Antibody binding to a translation initiation factor 3 domain

Target, translation initiation factor 3 C-terminal domain-containing protein from Pentapetalae: MDLKELKMGYNIDVHDYSVRLKAAQKFLKDGDKVKVIVNLKGRENEFRAKAVELLKQFQIDVGELATLEGKNFKDRNMFIVLVPNKILLQKAQDQPKEND

Starting antibody Fv: VH: EVQLVESGGGLMRPGGSLKLSCAASGFTISNYWMSWVRQTPEKRLEWVAYIGLGDDNIYYADTEKGRFTISRDNAKNTLYLQLSSLKIEDTAMYYCVRLGTVVHTTYYWGQGTSVTVSS VL: DIKMTQSPSSMYASLGERVTFTCKASQDIVSWVSWFQQRPGKSPKTLIYRASNLADGVPSRFSGSGSGQDYSLTISSLEYEDMGVYFCLQDVLDPQTFGGGTKLELK

Predicted structure:
Amino acid sequence: MDLKELKMGYNIDVHDYSVRLKAAQKFLKDGDKVKVIVNLKGRENEFRAKAVELLKQFQIDVGELATLEGKNFKDRNMFIVLVPNKILLQKAQDQPKEND
Amino acid sequence: EVQLVESGGGLMRPGGSLKLSCAASGFTISNYWMSWVRQTPEKRLEWVAYIGLGDDNIYYADTEKGRFTISRDNAKNTLYLQLSSLKIEDTAMYYCVRLGTVVHTTYYWGQGTSVTVSS
Amino acid sequence: DIKMTQSPSSMYASLGERVTFTCKASQDIVSWVSWFQQRPGKSPKTLIYRASNLADGVPSRFSGSGSGQDYSLTISSLEYEDMGVYFCLQDVLDPQTFGGGTKLELK
């Protein structure tokens, strides 16, 4: 299990965002941790909230592939750490597979 | 069903220490971010601490600066808050809270345990 | 810290009335707001998350809306069981901060 890093600006465009999302999904399926980083220019609260929204949206878009291990929203290098979702793995082991 | 049952509150003098417990049932505590939130006598709600999925993913409010320690025992499915160097302003009802996921951010609150700090 | 302002601090309403609670953030919180109900003598209960999503088991008479700095919680037709204090919370920046609450009382 490796730690992969993905970096974004808070104003990242849709295409570049999609590229990073696909990379994260691949890394997570491979069993790797993914650290998603947004660097802030300056420390204005408006930019910080937008960066957090971007990171939260990224976690939503990764979906059930990952759970949130940790975060840092206080520094200029803001980040989340995503790990492969063991909750989903536990649920699949506990449920009949008739519905799949 | 999700249940959170806090215990360990009481009446303390300033400078004392107290360890609060939160017994969780209906879910596995190590799979969720957990939190302590307190409600003052003035009914204001204040965040105290979070603990994430890893033991080193711990976050504290600045006002508790080095006096409180959040922890959990996954084998007992129990969350803890160690209160030290208690002050009168720490008087509150302390709630154990299971935080939601980013997709479903529903907070589940315990019943609370009362801490009173007075001379 | 992001300040969450709830007004009014108390309101009075009759059964069957439409009731609206407001919450204003000191900066854009990008819809990362939750609403909680605290009945007398009880712990808080989640009603709404991410501004407009109804939590499981919450009656459909509750709804949430808003964007930017301004958010609302609405009860479409007030029932007796809805008496209590309503709190908002922002979860976009640390520390998480709660509004001061709005107490709902029967007229």
């Amino acid at each position: 299990m490796d730690l992969k890093e993905l970096k974004m600006g808070y104003n990242i465009d849709v295409h570049d965002y999609s590229v990073r999302l696909k990379a994260a999904q691949k890394f997570l399926k491979d069993g790797d941790k993914v650290k998603v980083i947004v660097n802030l220019k300056g420390r204005e609260n408006e930019f910080r909230a937008k960066a957090v929204e971007l990171l939260k949206q990224f976690q939503i878009d990764v979906g059930e592939l990952a759970t949130l291990e940790g975060k840092n929203f206080k520094d200029r290098n803001m980040f989340i750490v995503l790990v492969p979702n063991k909750i989903l793995l536990q649920k699949a082991q506990d449920q009949p597979k008739e519905n799949d | 069903e999700v249940q959170l049952v806090e215990s360990g509150g009481g009446l303390m003098r300033p400078g004392g220490s107290l360890k609060l417990s939160c017994a969780a049932s209906g879910f596995t505590i190590s799979n969720y971010w957990m939190s302590w939130v307190r409600q003052t006598p003035e009914k204001r709600l204040e965040w105290v601490a979070y603990i994430g999925l890893g033991d080193d993913n711990i976050y504290y409010a600045d006002t508790e600066k080095g006096r409180f320690t959040i922890s959990r025992d996954n084998a007992k499915n129990t969350l803890y808050l160690q209160l030290s160097s208690l002050k009168i302003e720490d008087t509150a009802m302390y709630y154990c809270v299971r935080l939601g996921t980013v997709v479903h951010t529903t907070y589940y609150w315990g019943q609370g345990t009362s801490v009173t700090v007075s001379s | 810290d992001i300040k969450m302002t709830q007004s009014p601090s108390s309101m009075y309403a009759s059964l069957g009335e439409r009731v609206t609670f407001t919450c204003k953030a000191s900066q854009d919180i990008v819809s990362w707001v939750s609403w909680f109900q605290q009945r007398p003598g009880k712990s808080p209960k989640t009603l709404i998350y991410r501004a407009s999503n109804l939590a499981d088991g919450v009656p459909s008479r509750f709804s949430g809306s808003g964007s930017g700095q301004d958010y609302s919680l609405t009860i479409s037709s007030l029932e007796y069981e809805d008496m209590g204090v309503y709190f908002c919370l922002q979860d976009v920046l640390d520390p998480q901060t709660f509004g001061g609450g709005t107490k709902l009382e029967l007229k």

Numbering is sequential along each chain. Antibody residues are marked heavy or light, and their contact partners belong to the target. Initially, the light chain covers a target helix from Arg48 to Ile60, while the heavy chain lies mainly along the target strand from Leu68 to Lys71. All structures and binding effects here are computed estimates awaiting experimental confirmation.

1. Q: This candidate combines heavy Tyr50→Arg, Gly52→Asp, Leu53→Ile and Gly54→Thr. The leucine rests on target Leu68 and Glu69, the tyrosine grazes Lys71, and both glycines graze Glu69. Do the replacements damage the interface?

A: Yes, predicted binding suffers greatly, and the start remains the working design. The antibody cannot be placed reliably. Side chains in place of glycines may distort the loop, but no single cause is isolated.

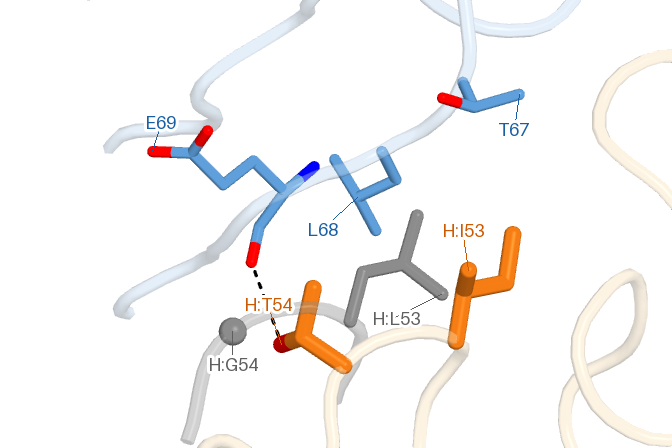
Heavy Leu53→Ile and Gly54→Thr near target Thr67, Leu68 and Glu69, with old side chains gray, new ones orange and target residues blue. Only one of the repeated predictions is pictured each time, with dashes for its possible hydrogen bonds; the text goes by what most predictions agree on, which may be fewer bonds.

2. Q: How is binding affected by heavy Thr28→Lys and Trp33→Tyr with light Trp32→Tyr and Leu93→Arg? Heavy Thr28 has no stable partner, while heavy Trp33 covers target Leu68 through Lys71 and hydrogen-bonds to Leu68's backbone. Light Trp32 meets target Glu53, Lys56 and Ile60, and light Leu93 meets Arg48.

A: Very negatively, by prediction, so nothing is kept. The binding arrangement becomes uncertain, perhaps because both broad tryptophan rings are lost.

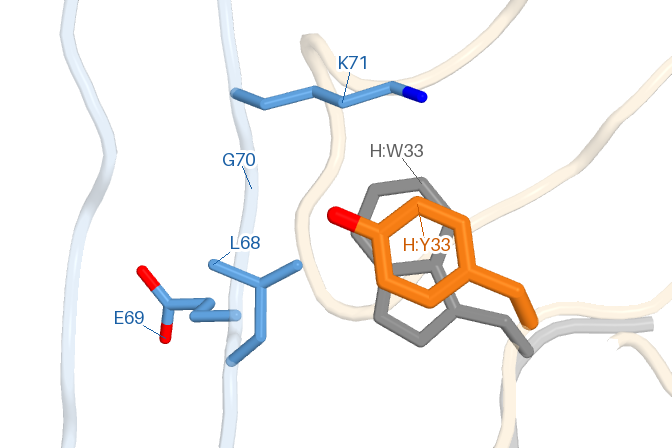
Heavy Trp33→Tyr, overlaid on the earlier pose, beside target Leu68 through Lys71.

3. Q: What is the binding outcome of heavy Asn57→Tyr with light Val30→Tyr? The asparagine touches target Gly70, and the valine Glu53.

A: Improved predicted binding, and both enter the working design. Heavy Tyr57 covers target Glu69 and Gly70, light Tyr30 spans target Ala49, Lys50 and Glu53, and heavy Tyr50 gains a hydrogen bond to target Lys71. The rings probably bury more surface, though their contributions cannot be separated.

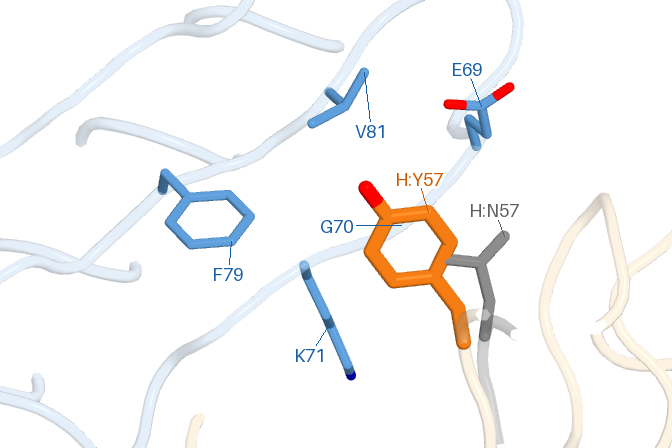
Heavy Asn57→Tyr near target Glu69, Gly70 and Lys71.

4. Q: Light Val92 sits against target Val52. What is the consequence of light Val92→Ile?

A: Enhanced binding is predicted, and the replacement stays. Isoleucine reaches target Ala49 and Glu53 as well as Val52. Its extra carbon plausibly fills space against the helix while preserving a branched, hydrophobic shape.

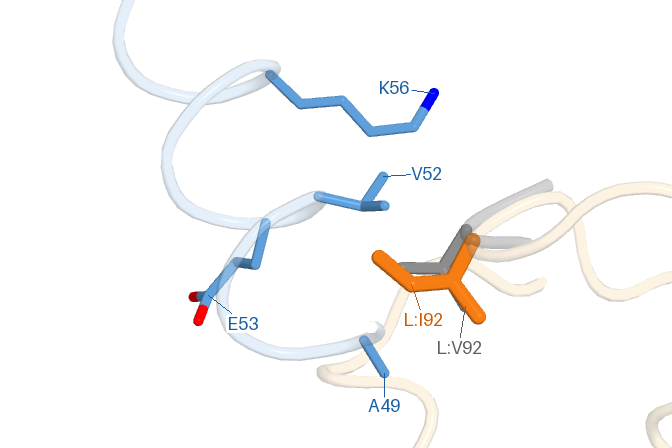
Light Val92→Ile among target Ala49, Val52, Glu53 and Lys56.

5. Q: Heavy His104 has no lasting target contact. Does binding drop with heavy His104→Glu?

A: No, modelled binding holds about steady, and histidine stays. Glutamate also finds no partner, which probably explains why its charge matters little.

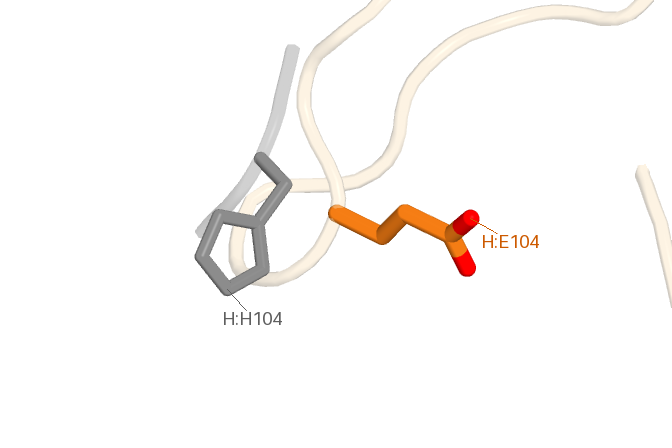
Heavy His104→Glu, with no target residue close enough to draw.

6. Q: What happens to affinity with heavy Trp33→Ile and Val102→Asn plus light Asp91→Phe and Asp94→Met? The tryptophan covers the target strand, and the valine touches Gln59 and Ile60. Light Asp91's backbone hydrogen-bonds to target Lys56, and light Asp94 forms a salt bridge with Lys71.

A: Predicted affinity decreases, so the working design stands. The antibody docks differently: heavy Ile33 meets target Glu53, heavy Asn102 bonds to target Ile12's backbone, light Phe91's backbone bonds to target Lys50, and light Met94 lacks a stable partner. Losing the ring and salt bridge may release the strand.

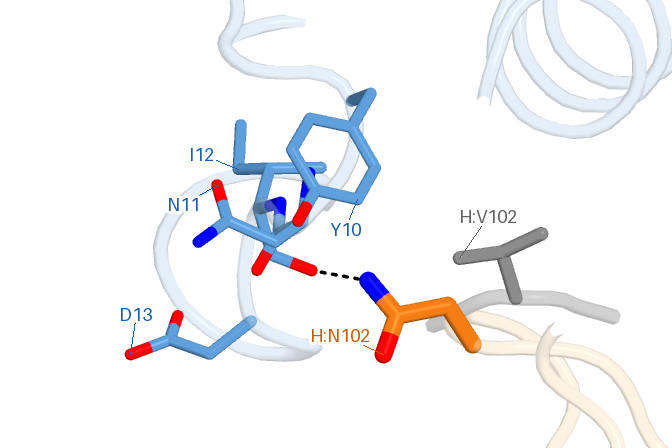
Heavy Val102→Asn near target Tyr10 through Asp13, with the old binder overlaid on the new pose.

7. Q: Do heavy Thr106→Ile and light Asp94→Glu harm the interface? The threonine has no consistent contact, while the aspartate pairs with target Lys71.

A: No, binding is expected to benefit, and both are carried forward. The pose shifts, and light Glu94 keeps the salt bridge while also touching target Lys74. Its longer reach may help, though heavy Ile106, still without a partner, could act indirectly.

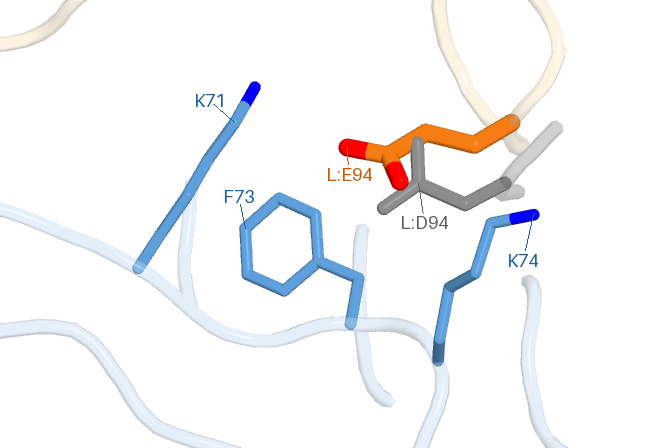
Light Asp94→Glu beside target Lys71, Phe73 and Lys74.

8. Q: Light Leu93 now lies against target Arg48 and Ala49. How does light Leu93→Asn affect binding?

A: Negatively, in the prediction, so leucine stays. Asparagine keeps target Ala49 but loses Arg48. A polar amide is probably a poorer match for the hydrocarbon stretch of that arginine.

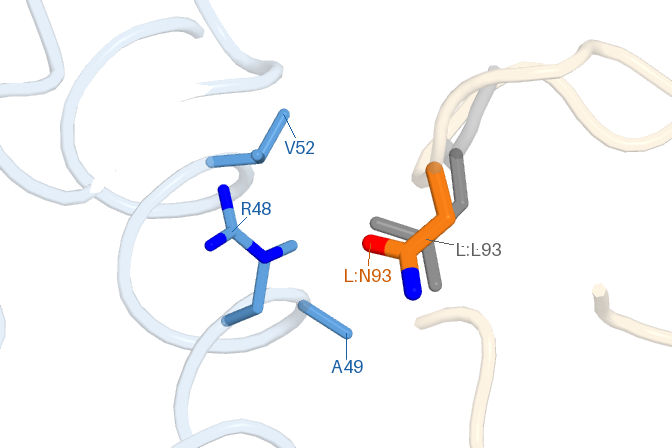
Light Leu93→Asn near target Arg48, Ala49 and Val52.

9. Q: How would you characterise heavy Asn31→Lys with light Asp91→Tyr? The asparagine hydrogen-bonds to target Gln90, and the aspartate's backbone to Lys56.

A: Predicted binding is impaired, and neither is kept. Heavy Lys31 loses the bond to target Gln90, light Tyr91 preserves the backbone bond, and light Glu94 leaves target Lys74. These losses may outweigh hydrogen bonds gained elsewhere.

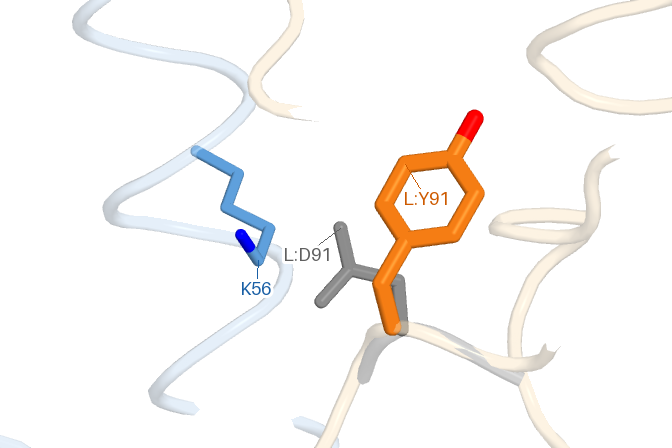
Light Asp91→Tyr beside target Lys56.

10. Q: What follows from light Leu93→Lys, replacing the leucine against target Arg48 and Ala49?

A: Sharply reduced predicted binding, so the working design is unchanged. Lysine makes no stable contact, and light Glu94 loses target Lys74. Lost hydrophobic packing and repulsion from target Arg48 are likely contributors.

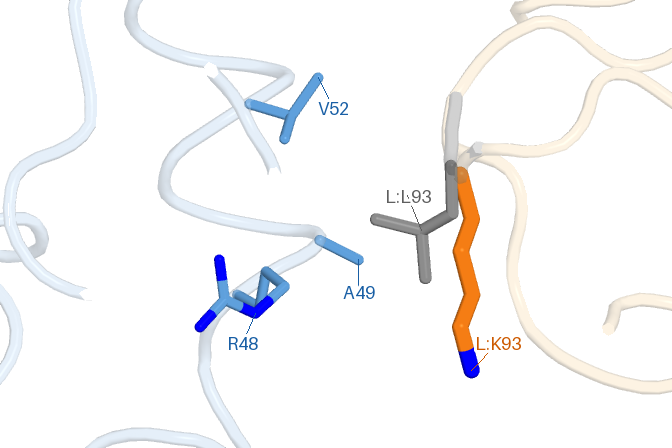
Light Leu93→Lys near target Arg48, Ala49 and Val52.

11. Q: In the current pose, heavy His104 touches target Leu68. Does heavy His104→Glu lower binding here?

A: No, computed binding stays roughly level, and histidine is retained. Glutamate keeps target Leu68 and adds a hydrogen bond to Gln59. That bond may only repay the cost of stripping water from the charge.

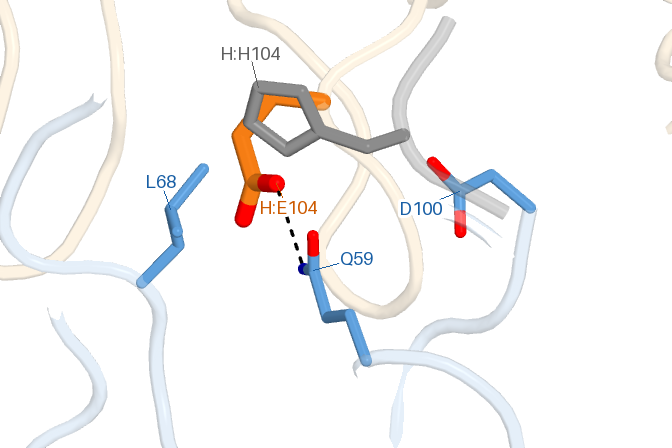
Heavy His104→Glu near target Gln59, Leu68 and Asp100.

12. Q: How does affinity respond to heavy Thr101→Phe with light Asp91→Tyr? The threonine skims target Gln59 and Asp100, and the aspartate's backbone bonds to Lys56.

A: Modelled affinity decreases, and the candidate is set aside. Phenylalanine touches target Thr67, Asn85 and Leu88, and its backbone bonds to Asp100. Light Tyr91 keeps its backbone bond, but light Glu94 loses target Lys74. Candidate 9 shares that loss and the tyrosine, suggesting, without proving, that the tyrosine is unfavorable.

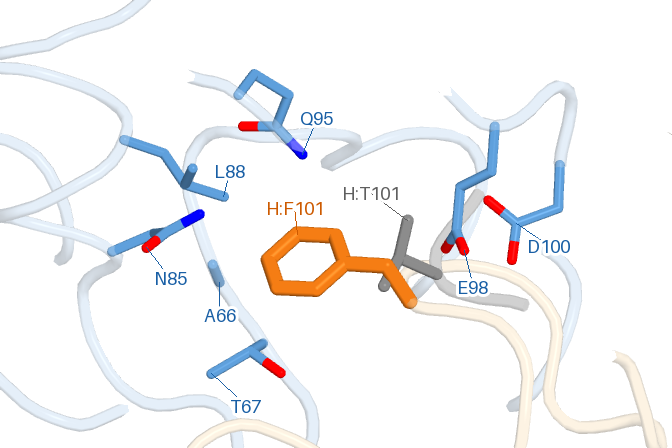
Heavy Thr101→Phe among target Thr67, Asn85, Leu88 and Asp100.

13. Q: Do heavy Tyr32→Lys and Trp33→Met damage the interface? The tyrosine hydrogen-bonds to target Asp94, while the tryptophan covers the strand and bonds to Leu68's backbone.

A: Yes, predicted binding suffers, so both aromatics stay. Lysine forms a salt bridge with target Glu98, but methionine touches only Leu68 and Lys71, without the hydrogen bond. Light Glu94 also loses its salt bridge. A flexible chain probably substitutes poorly for tryptophan's flat ring and hydrogen-bond donor.

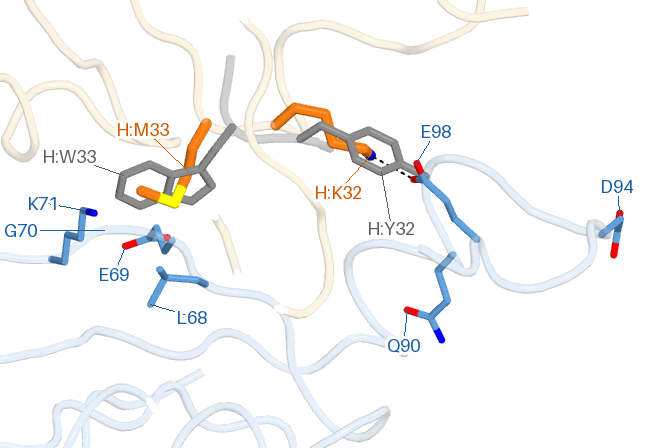
Heavy Trp33→Met and Tyr32→Lys near target Leu68 through Lys71, Asp94 and Glu98.

14. Q: How is binding affected by heavy Tyr50→Asp, Tyr57→Asn and Tyr107→Arg with light Arg50→His? Heavy Tyr50 and Tyr107 brush target Lys71 and Asp100 respectively, and heavy Tyr57 covers target Glu69 and Gly70. Light Arg50 hydrogen-bonds to target Gln57 and touches Ile60.

A: Positively, by prediction, and this becomes the working design. The restored heavy Asn57 hydrogen-bonds to target Glu69's backbone, and heavy Val102 gains contact with target Glu64. The new aspartate, arginine and histidine only graze target Lys71, Glu98 and Ile60 respectively. Better charge matching may contribute, but the contacts do not clearly explain the gain.

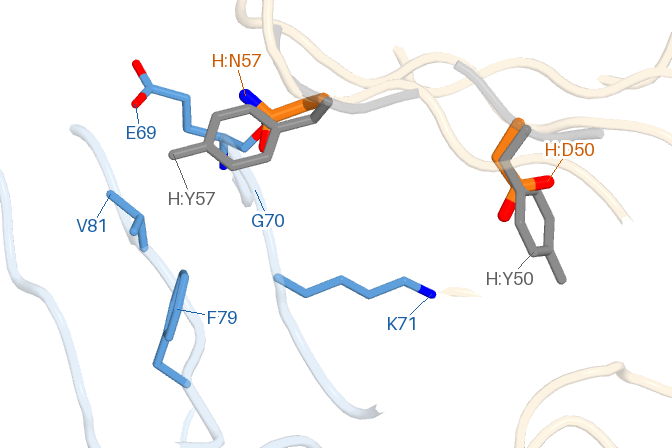
Heavy Tyr57→Asn and Tyr50→Asp near target Glu69, Gly70 and Lys71.

15. Q: What is the outcome of heavy Asn57→Asp with light Leu93→Arg? The asparagine bonds to target Glu69's backbone, and the leucine rests on Arg48 and Ala49.

A: Impaired predicted binding, so neither is adopted. Aspartate loses the hydrogen bond and sits near acidic target Glu69. Arginine retains the packing but brings positive charge beside target Arg48. Repulsion at either site could be responsible.

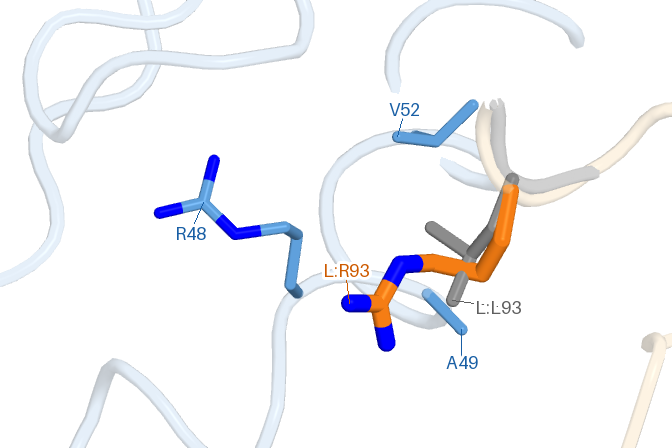
Light Leu93→Arg near target Arg48, Ala49 and Val52.

The best design overall is candidate 14, predicted to bind far better than the start. It carries heavy Tyr50→Asp, Thr106→Ile and Tyr107→Arg, plus light Val30→Tyr, Arg50→His, Val92→Ile and Asp94→Glu.

Final sequence: VH: EVQLVESGGGLMRPGGSLKLSCAASGFTISNYWMSWVRQTPEKRLEWVADIGLGDDNIYYADTEKGRFTISRDNAKNTLYLQLSSLKIEDTAMYYCVRLGTVVHTIRYWGQGTSVTVSS VL: DIKMTQSPSSMYASLGERVTFTCKASQDIYSWVSWFQQRPGKSPKTLIYHASNLADGVPSRFSGSGSGQDYSLTISSLEYEDMGVYFCLQDILEPQTFGGGTKLELK

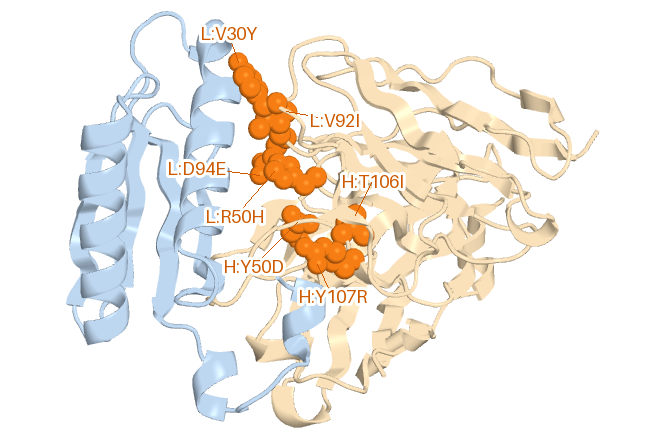
The final complex, with the target pale blue, the binder pale orange and side chains that differ from the start as orange spheres.

Against the target helix, the predictions favor hydrophobic packing from light Ile92 and Leu93, the choices best supported by single replacements, alongside aromatic rings at light 30 and 32. Along the strand, they favor the broad ring of heavy Trp33, with heavy Leu53, Asn57 and Tyr59 also hydrogen-bonding to the target backbone. Acidic side chains at light 94 and heavy 62 complement target Lys71 and Lys74, while heavy 104 accepts histidine or glutamate.

The predictions disfavor polar or positive side chains at light 93, beside target Arg48. With less certainty, because the replacements come in groups, they also disfavor removing heavy Trp33, putting an aromatic ring at light 91, or replacing the glycines at heavy 52 and 54.